Substitutions in a nanobody against a phosphoesterase

The target is a phosphoesterase from the Terrabacteria group: MATIGVLSDTHLPKKGPQLPGIVLDKLQGVDLILHAGDLTTVSVLQSLTQIAPVQAVAGNVDPPELAAQLGWTRIVNVAGNRIGLTHGHLGHGKSTPERAWNTFAGQRTDIIIFGHSHISHEEWRDGVLLLNPGSPTDKRRQPNFSFCLLHISQQIEIEWVFFV

The starting nanobody, numbered sequentially like the target, is: EVQLVESGGGLVQPGGSLRLSCAASGFTVRDYVVGWFRQAPGQEREFVAWIVGKLSITYYSDSAKGRFTISRDNAKNTVYLQMNSLKPEDTGVYFCAKGGPRSTEREEYDSWGQGTQVTVSS

In silico complex, binder last:
Amino acid sequence: MATIGVLSDTHLPKKGPQLPGIVLDKLQGVDLILHAGDLTTVSVLQSLTQIAPVQAVAGNVDPPELAAQLGWTRIVNVAGNRIGLTHGHLGHGKSTPERAWNTFAGQRTDIIIFGHSHISHEEWRDGVLLLNPGSPTDKRRQPNFSFCLLHISQQIEIEWVFFV
Amino acid sequence: EVQLVESGGGLVQPGGSLRLSCAASGFTVRDYVVGWFRQAPGQEREFVAWIVGKLSITYYSDSAKGRFTISRDNAKNTVYLQMNSLKPEDTGVYFCAKGGPRSTEREEYDSWGQGTQVTVSS
């Protein structure tokens, strides 16, 4: 079984001095952390790397030098699954989920993780999990802050973490 | 201490295959990021692939994905790069490198092998 921490749109330091304690506590012991962009400092990556290996992509408000380091898309291979990672601000489509979906058109993926909207999203489309964890620091109009853990064995299970 | 010894390079025709090996000592390949890089004459060293963690998490450069496979044998403390569908552009010296226990950033690779030459004839 693989356990993957999934978060996006942390917007630090603007939205606080550090990641919330509940985020750091729930991420303890995961095998991999995925961040779908809008970090917006390298210190977010450094904090997460103290817990587990991190893979991240850049979002629309990340500084140019950080965006050059991270790139806009990644496909990471974990426990027999191909996981596409994108922010969702680029590509074709009128909505964020559609842009994320179209970013990996023509590529085999089992999971697509995106961010940008700050809106939690869980959708199975053509056998692919299309997932936005929301934001743990900037909930906008959502009732809760959020992130999630993926538990991957023979099946993919999503553990949502909603908090106020 | 930490040593990485690459082998398996050679001369191959376009479309051919090679399997590179990286025998490691002084650290456990299961516990650290291990990566493959390559350097063509007159070029900077470029990332090819890395592997990390107990679940063998992998990532590939755009030029490598679909053609190359990184793997490891923990009992032999060895990391491999299977290279298929080789092209003349793949010619270069291939290096194995040890990173940190969790960091995959290029700046964190702190130990390098001497390299093995791969030549794909045109």

All structures and binding changes here are computed predictions rather than measurements.

What happens to the starting design with Val33Ala/Val52Ile/Ile57Leu? The binder's Val33, in CDR1, has no steady target contact, while in CDR2 Val52 rests on target Pro53 and Ile57 on target Leu32 and Val78. Predicted binding is greatly reduced, and the mutant cannot be placed reliably on the target. This hydrophobic patch may be sensitive to shape, but no single substitution can be blamed.

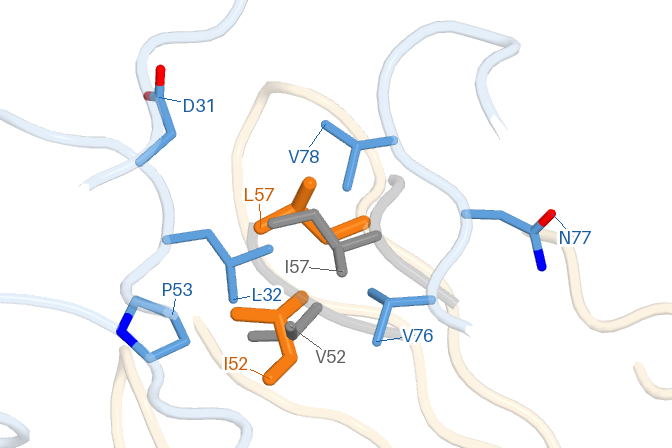
Ile57Leu and Val52Ile near target Leu32, Pro53 and Val78, with old side chains gray, new ones orange and target residues blue. Dashes in these pictures mark polar contacts in a single prediction; only those that persist from model to model count as bonds in the text.

Can a small polar residue serve in CDR3, as in Arg102Ser? The binder's arginine lies against target Thr49, Gln50, Ala52 and Pro53, where a helix runs into a loop, and hydrogen-bonds to the Thr49 backbone. The modelled interaction gets much weaker, leaving no dependable pose. Serine is probably too short to span this surface.

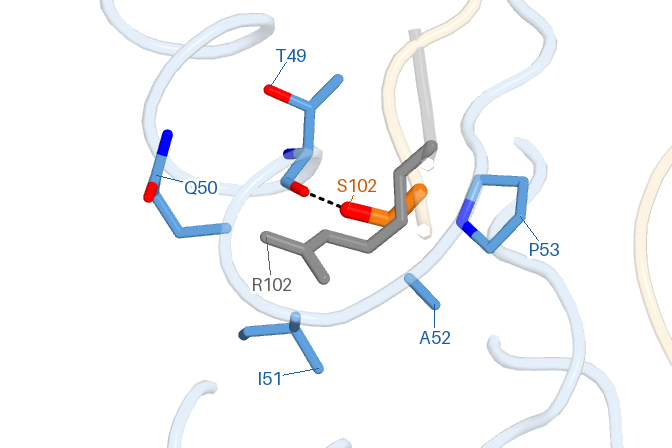
Arg102Ser beside target Thr49, Gln50, Ala52 and Pro53.

How about Tyr59Ile, which replaces a CDR2 ring lying against target Arg74? It is predicted to impair binding severely, and the complex becomes uncertain. Isoleucine branches close to the backbone and may be unable to extend along the arginine as tyrosine does.

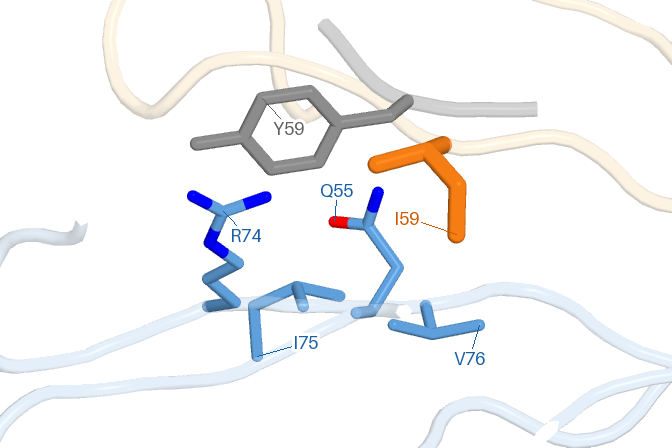
Tyr59Ile near target Arg74, Ile75 and Val76.

Does Thr58Val, which trades a hydroxyl for a methyl, make a difference? The binder's Thr58 pairs backbone to backbone with Asn77 in a target strand, and its side chain also hydrogen-bonds to that residue. Predicted binding falls sharply, with no reliable placement. Since the shapes are so similar, the loss of polarity is the likely cause.

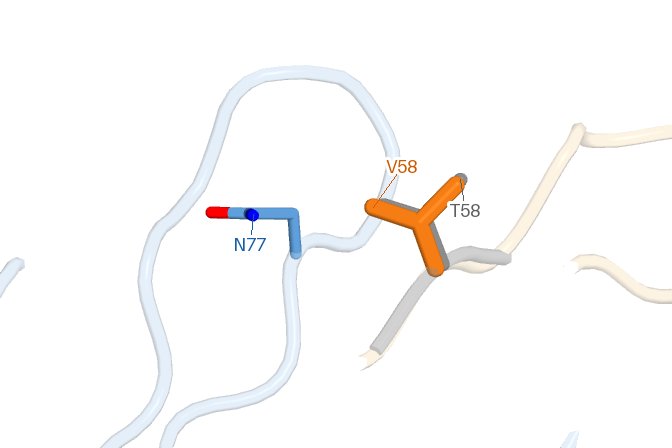
Thr58Val next to target Asn77.

What does Arg102Gly do, removing the side chain that covers the target from Thr49 to Pro53? It is predicted to diminish binding greatly, and no clear binding mode emerges. Glycine offers nothing to cover that surface and may also loosen CDR3.

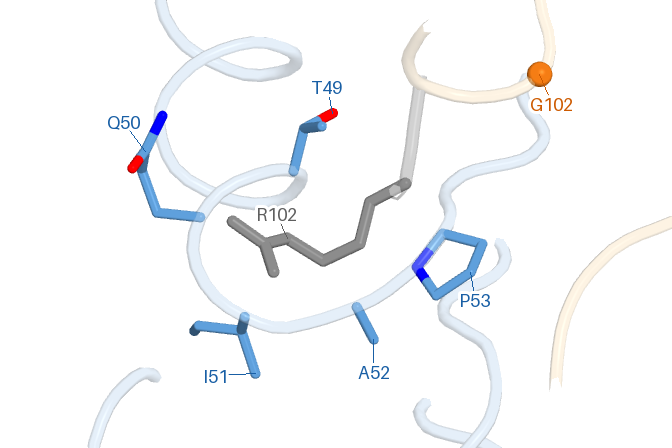
Arg102Gly, laid onto the earlier design's pose, by target Thr49 to Pro53.

And if Thr58His puts a ring where threonine hydrogen-bonds to target Asn77? Predicted binding is improved, making this the best design so far. His58 keeps the backbone pairing, bonds through its own backbone to the Asn77 side chain, and packs against that residue, while binder Ile57 gains contact with target Asp31. A polar ring plausibly suits the asparagine's amide in a way that valine does not.

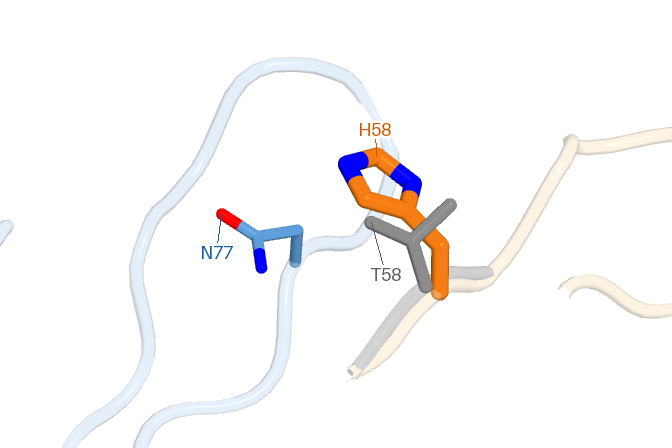
Thr58His next to target Asn77.

From this new background, how does Val52Ala/His58Thr/Arg102Lys fare? Binder Val52 now only grazes target Pro53, His58 holds target Asn77, and Arg102 lies over the end of the target helix. The modelled interaction is far weaker and its geometry unresolved. Returning to threonine undoes a gain, and lysine lacks arginine's flat guanidinium group, but the contributions cannot be separated.

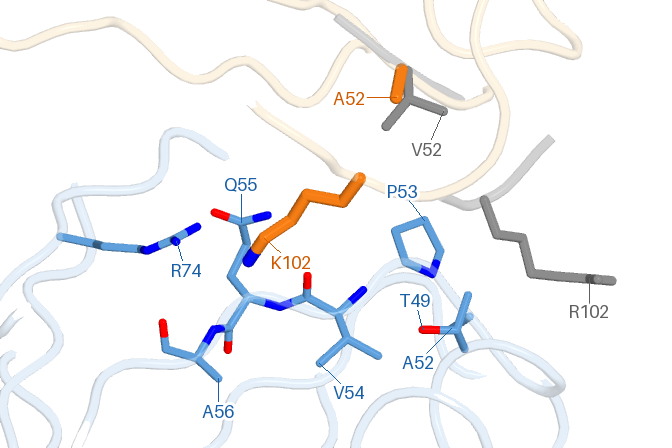
Arg102Lys and Val52Ala, laid onto the earlier design's pose, near target Thr49, Ala52 and Pro53.

What would you expect of Leu55Gly/Tyr59Phe/Arg102Ala? On the binder, Leu55 touches target Ala2 and Asp31, Tyr59 touches target Arg74 and Ile75, and Arg102 covers the patch around target Thr49. Predicted binding is greatly reduced, without a trustworthy pose. Given the serine and glycine mutants, losing Arg102 could be enough, so we learn little about the other two substitutions.

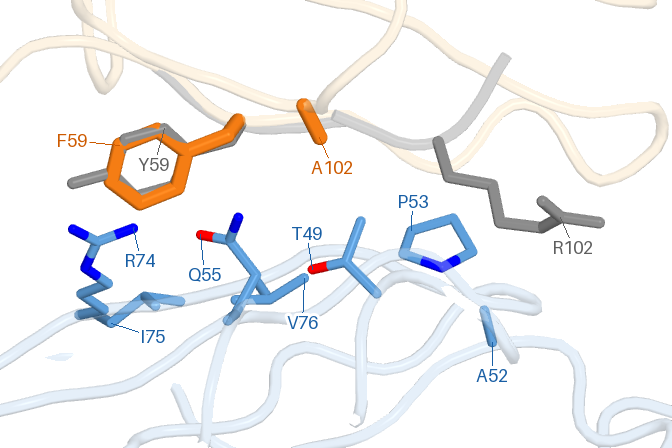
Arg102Ala and Tyr59Phe, overlaid on the earlier design's pose, near target Thr49, Pro53 and Arg74.

Where does His58Ser/Arg102Val/Glu105Tyr lead? It changes the binder residues facing target Asn77 and the Thr49 patch, along with a CDR3 glutamate that brushes target Gln69. The combination is predicted to impair binding heavily, and the nanobody finds no settled position. Short, branched valine seems a poor stand-in for arginine, although the others may contribute.

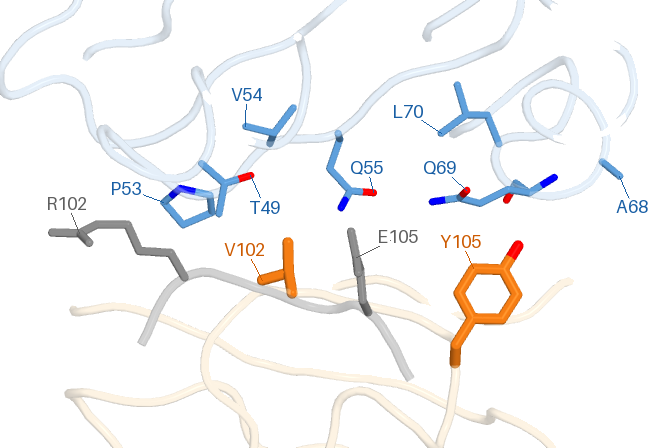
Arg102Val and Glu105Tyr, overlaid on the earlier design's pose, near target Thr49, Pro53 and Gln69.

What comes of Leu55Ala, trimming the CDR2 side chain that touches target Ala2 and Asp31? The modelled interaction gets stronger, and Ala55 joins His58 in the best design so far. Alanine keeps the contact with target Asp31 and gives up the one with Ala2. Perhaps a bulky hydrophobic group beside a carboxylate costs more than its extra packing returns.

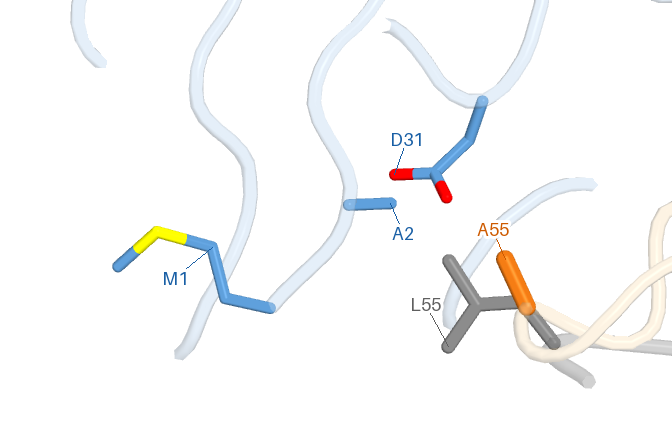
Leu55Ala beside target Met1, Ala2 and Asp31.

Which way does Asp31Ser/Tyr59Met/Glu108Ser go? The binder's own Asp31, in CDR1, and its Glu108, in CDR3, have no steady target contact, whereas Tyr59 now lies along target Arg74, Ile75 and Val76. This mutant is predicted to boost binding, and all three substitutions are carried forward. Met59 touches only Arg74 and neither serine makes a steady contact, so the contacts do not explain the gain. Flexible methionine may fit well along the arginine, or removing two negative charges may help.

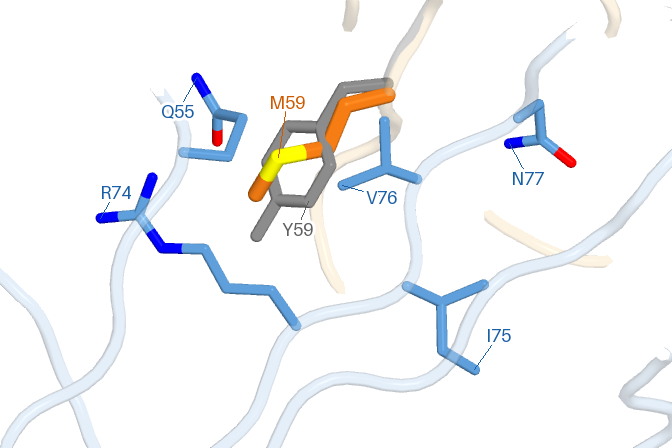
Tyr59Met near target Arg74, Ile75 and Val76.

Does moving a side chain's branch point matter, as in Ile57Leu alone? Binder Ile57 sits against target Asp31, Leu32 and Val78. Predicted binding drops steeply. Leucine still reaches Leu32 and Val78 but touches target Pro53 in place of Asp31. The site apparently prefers isoleucine's shape, and branching near the backbone may also keep this stretch extended for pairing with the target strand.

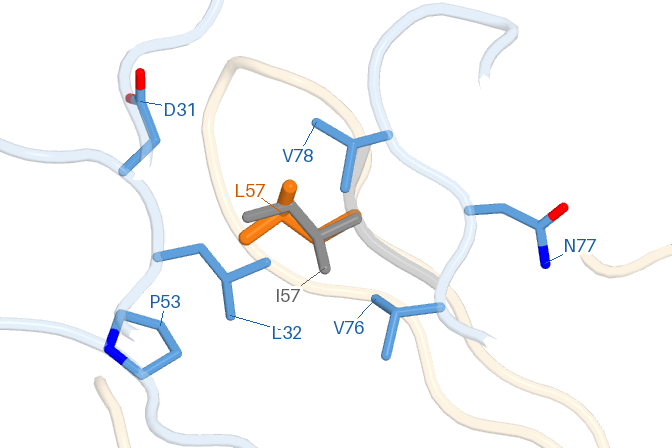
Ile57Leu among target Asp31, Leu32, Pro53 and Val78.

What about Lys54Arg, at a CDR2 lysine that forms a salt bridge with target Asp31 in the best design so far? Predicted binding is essentially unchanged, and lysine stays. Arginine makes the same salt bridge, suggesting that either positive group will serve.

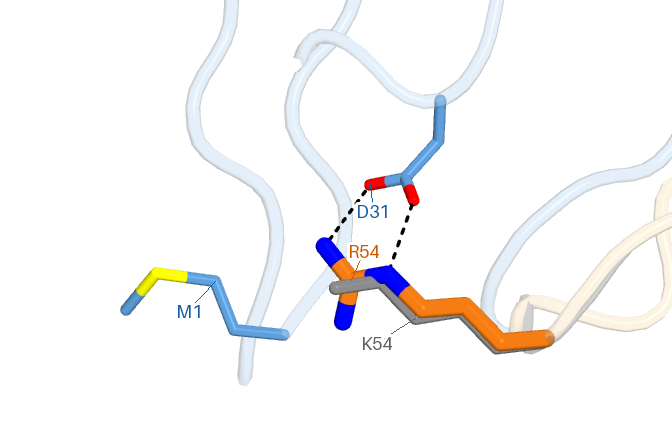
Lys54Arg beside target Met1 and Asp31.

How does this background respond to His58Ser/Arg102Val/Glu105Asn? Binder His58 pairs with target Asn77, Arg102 bonds to the target's Thr49 backbone and covers its neighbours, and Glu105 skims target Gln69. The modelled interaction becomes much weaker, with no credible arrangement of the chains. Asparagine and tyrosine at 105 thus give similar results, which points toward the shared substitutions at 58 and 102.

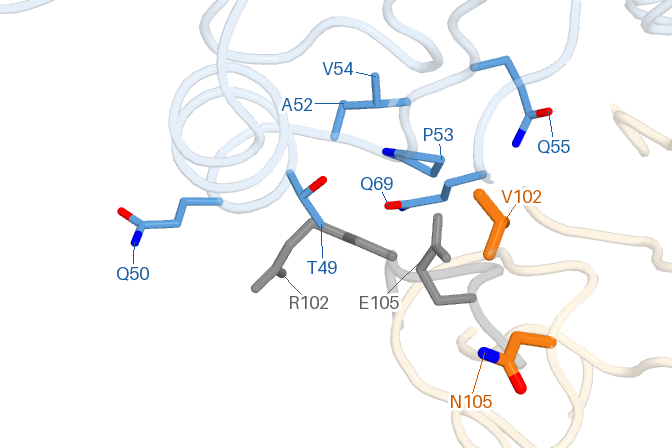
Arg102Val and Glu105Asn, laid onto the earlier design's pose, near target Thr49, Pro53 and Gln69.

What, then, does Glu105Ser do by itself, at that light contact with target Gln69? Predicted binding stays about level, and the substitution is not kept. Serine has no steady target contact, so the glutamate's touch probably contributes little.

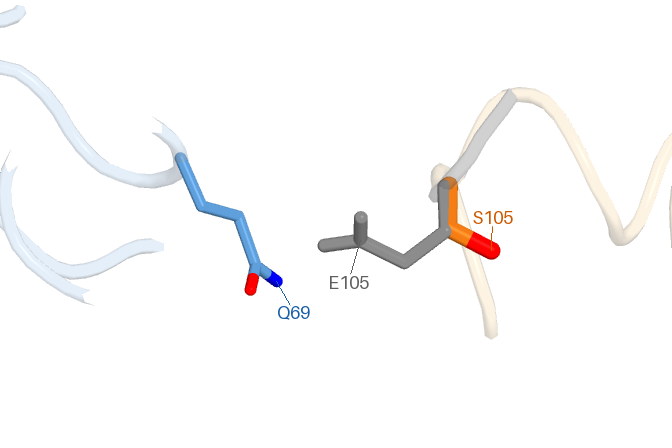
Glu105Ser near target Gln69.

What does an added methyl bring in Ser56Thr, where the CDR2 serine just reaches target Asn77? It is predicted to diminish binding, so serine remains. Threonine lightly touches both Asn77 and target Val78, which does not account for the loss. Its branch might disturb the local shape of CDR2.

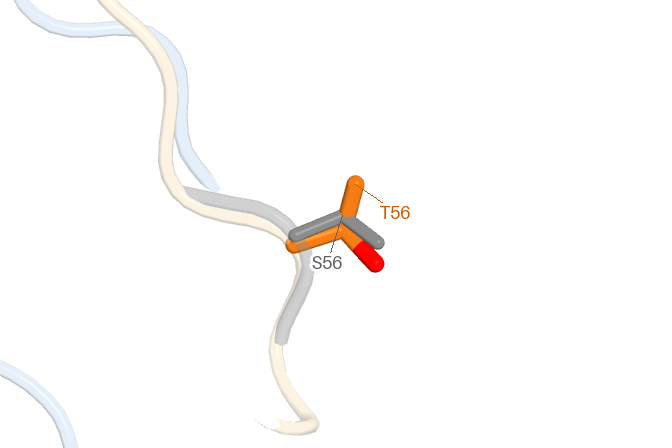
Ser56Thr, with no target residue close enough to be drawn.

Can a long, uncharged side chain take over in Arg102Met? The arginine lies across target Thr49, Gln50, Ala52 and Pro53 and donates a hydrogen bond to the Thr49 backbone. Predicted binding is greatly reduced. Met102 touches target Leu45 instead, and the interface shifts: binder Val52 leaves target Pro53, Ala55 moves from target Asp31 to Ala2, Pro101 meets target Thr49, and Ser103 replaces Thr104 in bonding to target Gln55. Length alone seems insufficient, and the guanidinium group probably helps hold the binder in register.

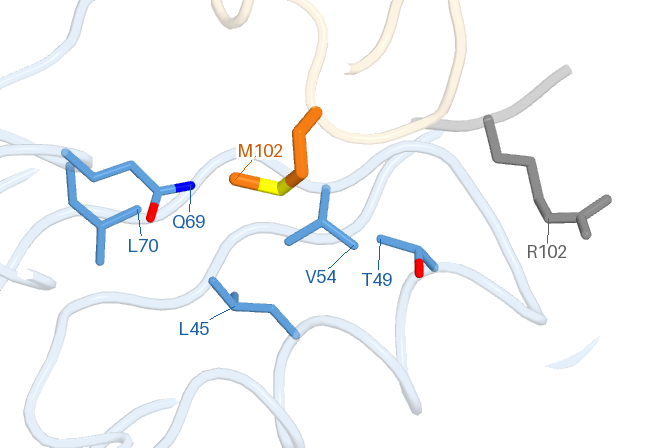
Arg102Met, with the old binder laid onto the new pose, near target Leu45 and Thr49.

And what of Thr104Lys, where the CDR3 threonine hydrogen-bonds to Gln55 in a target strand? The substitution is predicted to impair binding severely, leaving the pose in doubt. Lysine is probably too long to reproduce that close bond and may bring its charge near target Arg74.

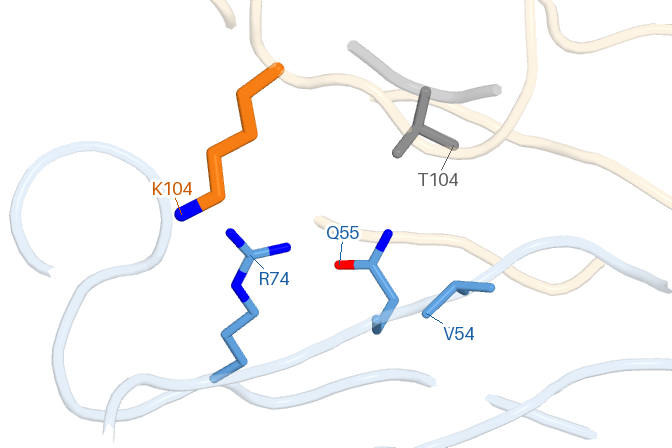
Thr104Lys, overlaid on the earlier design's pose, near target Val54, Gln55 and Arg74.

The best design overall carries Asp31Ser/Leu55Ala/Thr58His/Tyr59Met/Glu108Ser, with a confidently modelled interface and predicted binding far stronger than at the start. Its sequence is: EVQLVESGGGLVQPGGSLRLSCAASGFTVRSYVVGWFRQAPGQEREFVAWIVGKASIHMYSDSAKGRFTISRDNAKNTVYLQMNSLKPEDTGVYFCAKGGPRSTERESYDSWGQGTQVTVSS

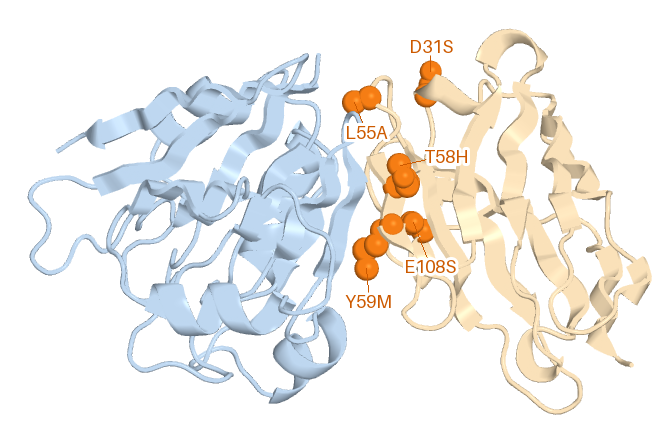
The whole final complex, with the target pale blue, the binder pale orange and side chains that differ from the start as orange spheres.

So what does this target want from a binder? The predictions favor a CDR2 that pairs its backbone with target Asn77, with histidine at 58 preferred to threonine and isoleucine at 57 against target Leu32 and Val78. Beside target Asp31, they favor alanine over leucine at 55 and accept lysine or arginine at 54. Position 59 can meet target Arg74 with tyrosine or methionine, though methionine's gain is shared with serines at binder positions 31 and 108. Binder Trp50 and Val52 rest on target Gln55 and Pro53, but neither is tested alone.

In CDR3, the predictions favor arginine at 102, bonding to the end of the target helix, and threonine at 104, bonding to target Gln55, while 105 tolerates serine. They argue against replacing Arg102, and against threonine at 56, leucine at 57, valine at 58, isoleucine at 59 and lysine at 104. Several of those look conservative on paper, yet on this surface one shifted methyl or missing hydroxyl is enough to lower predicted binding sharply.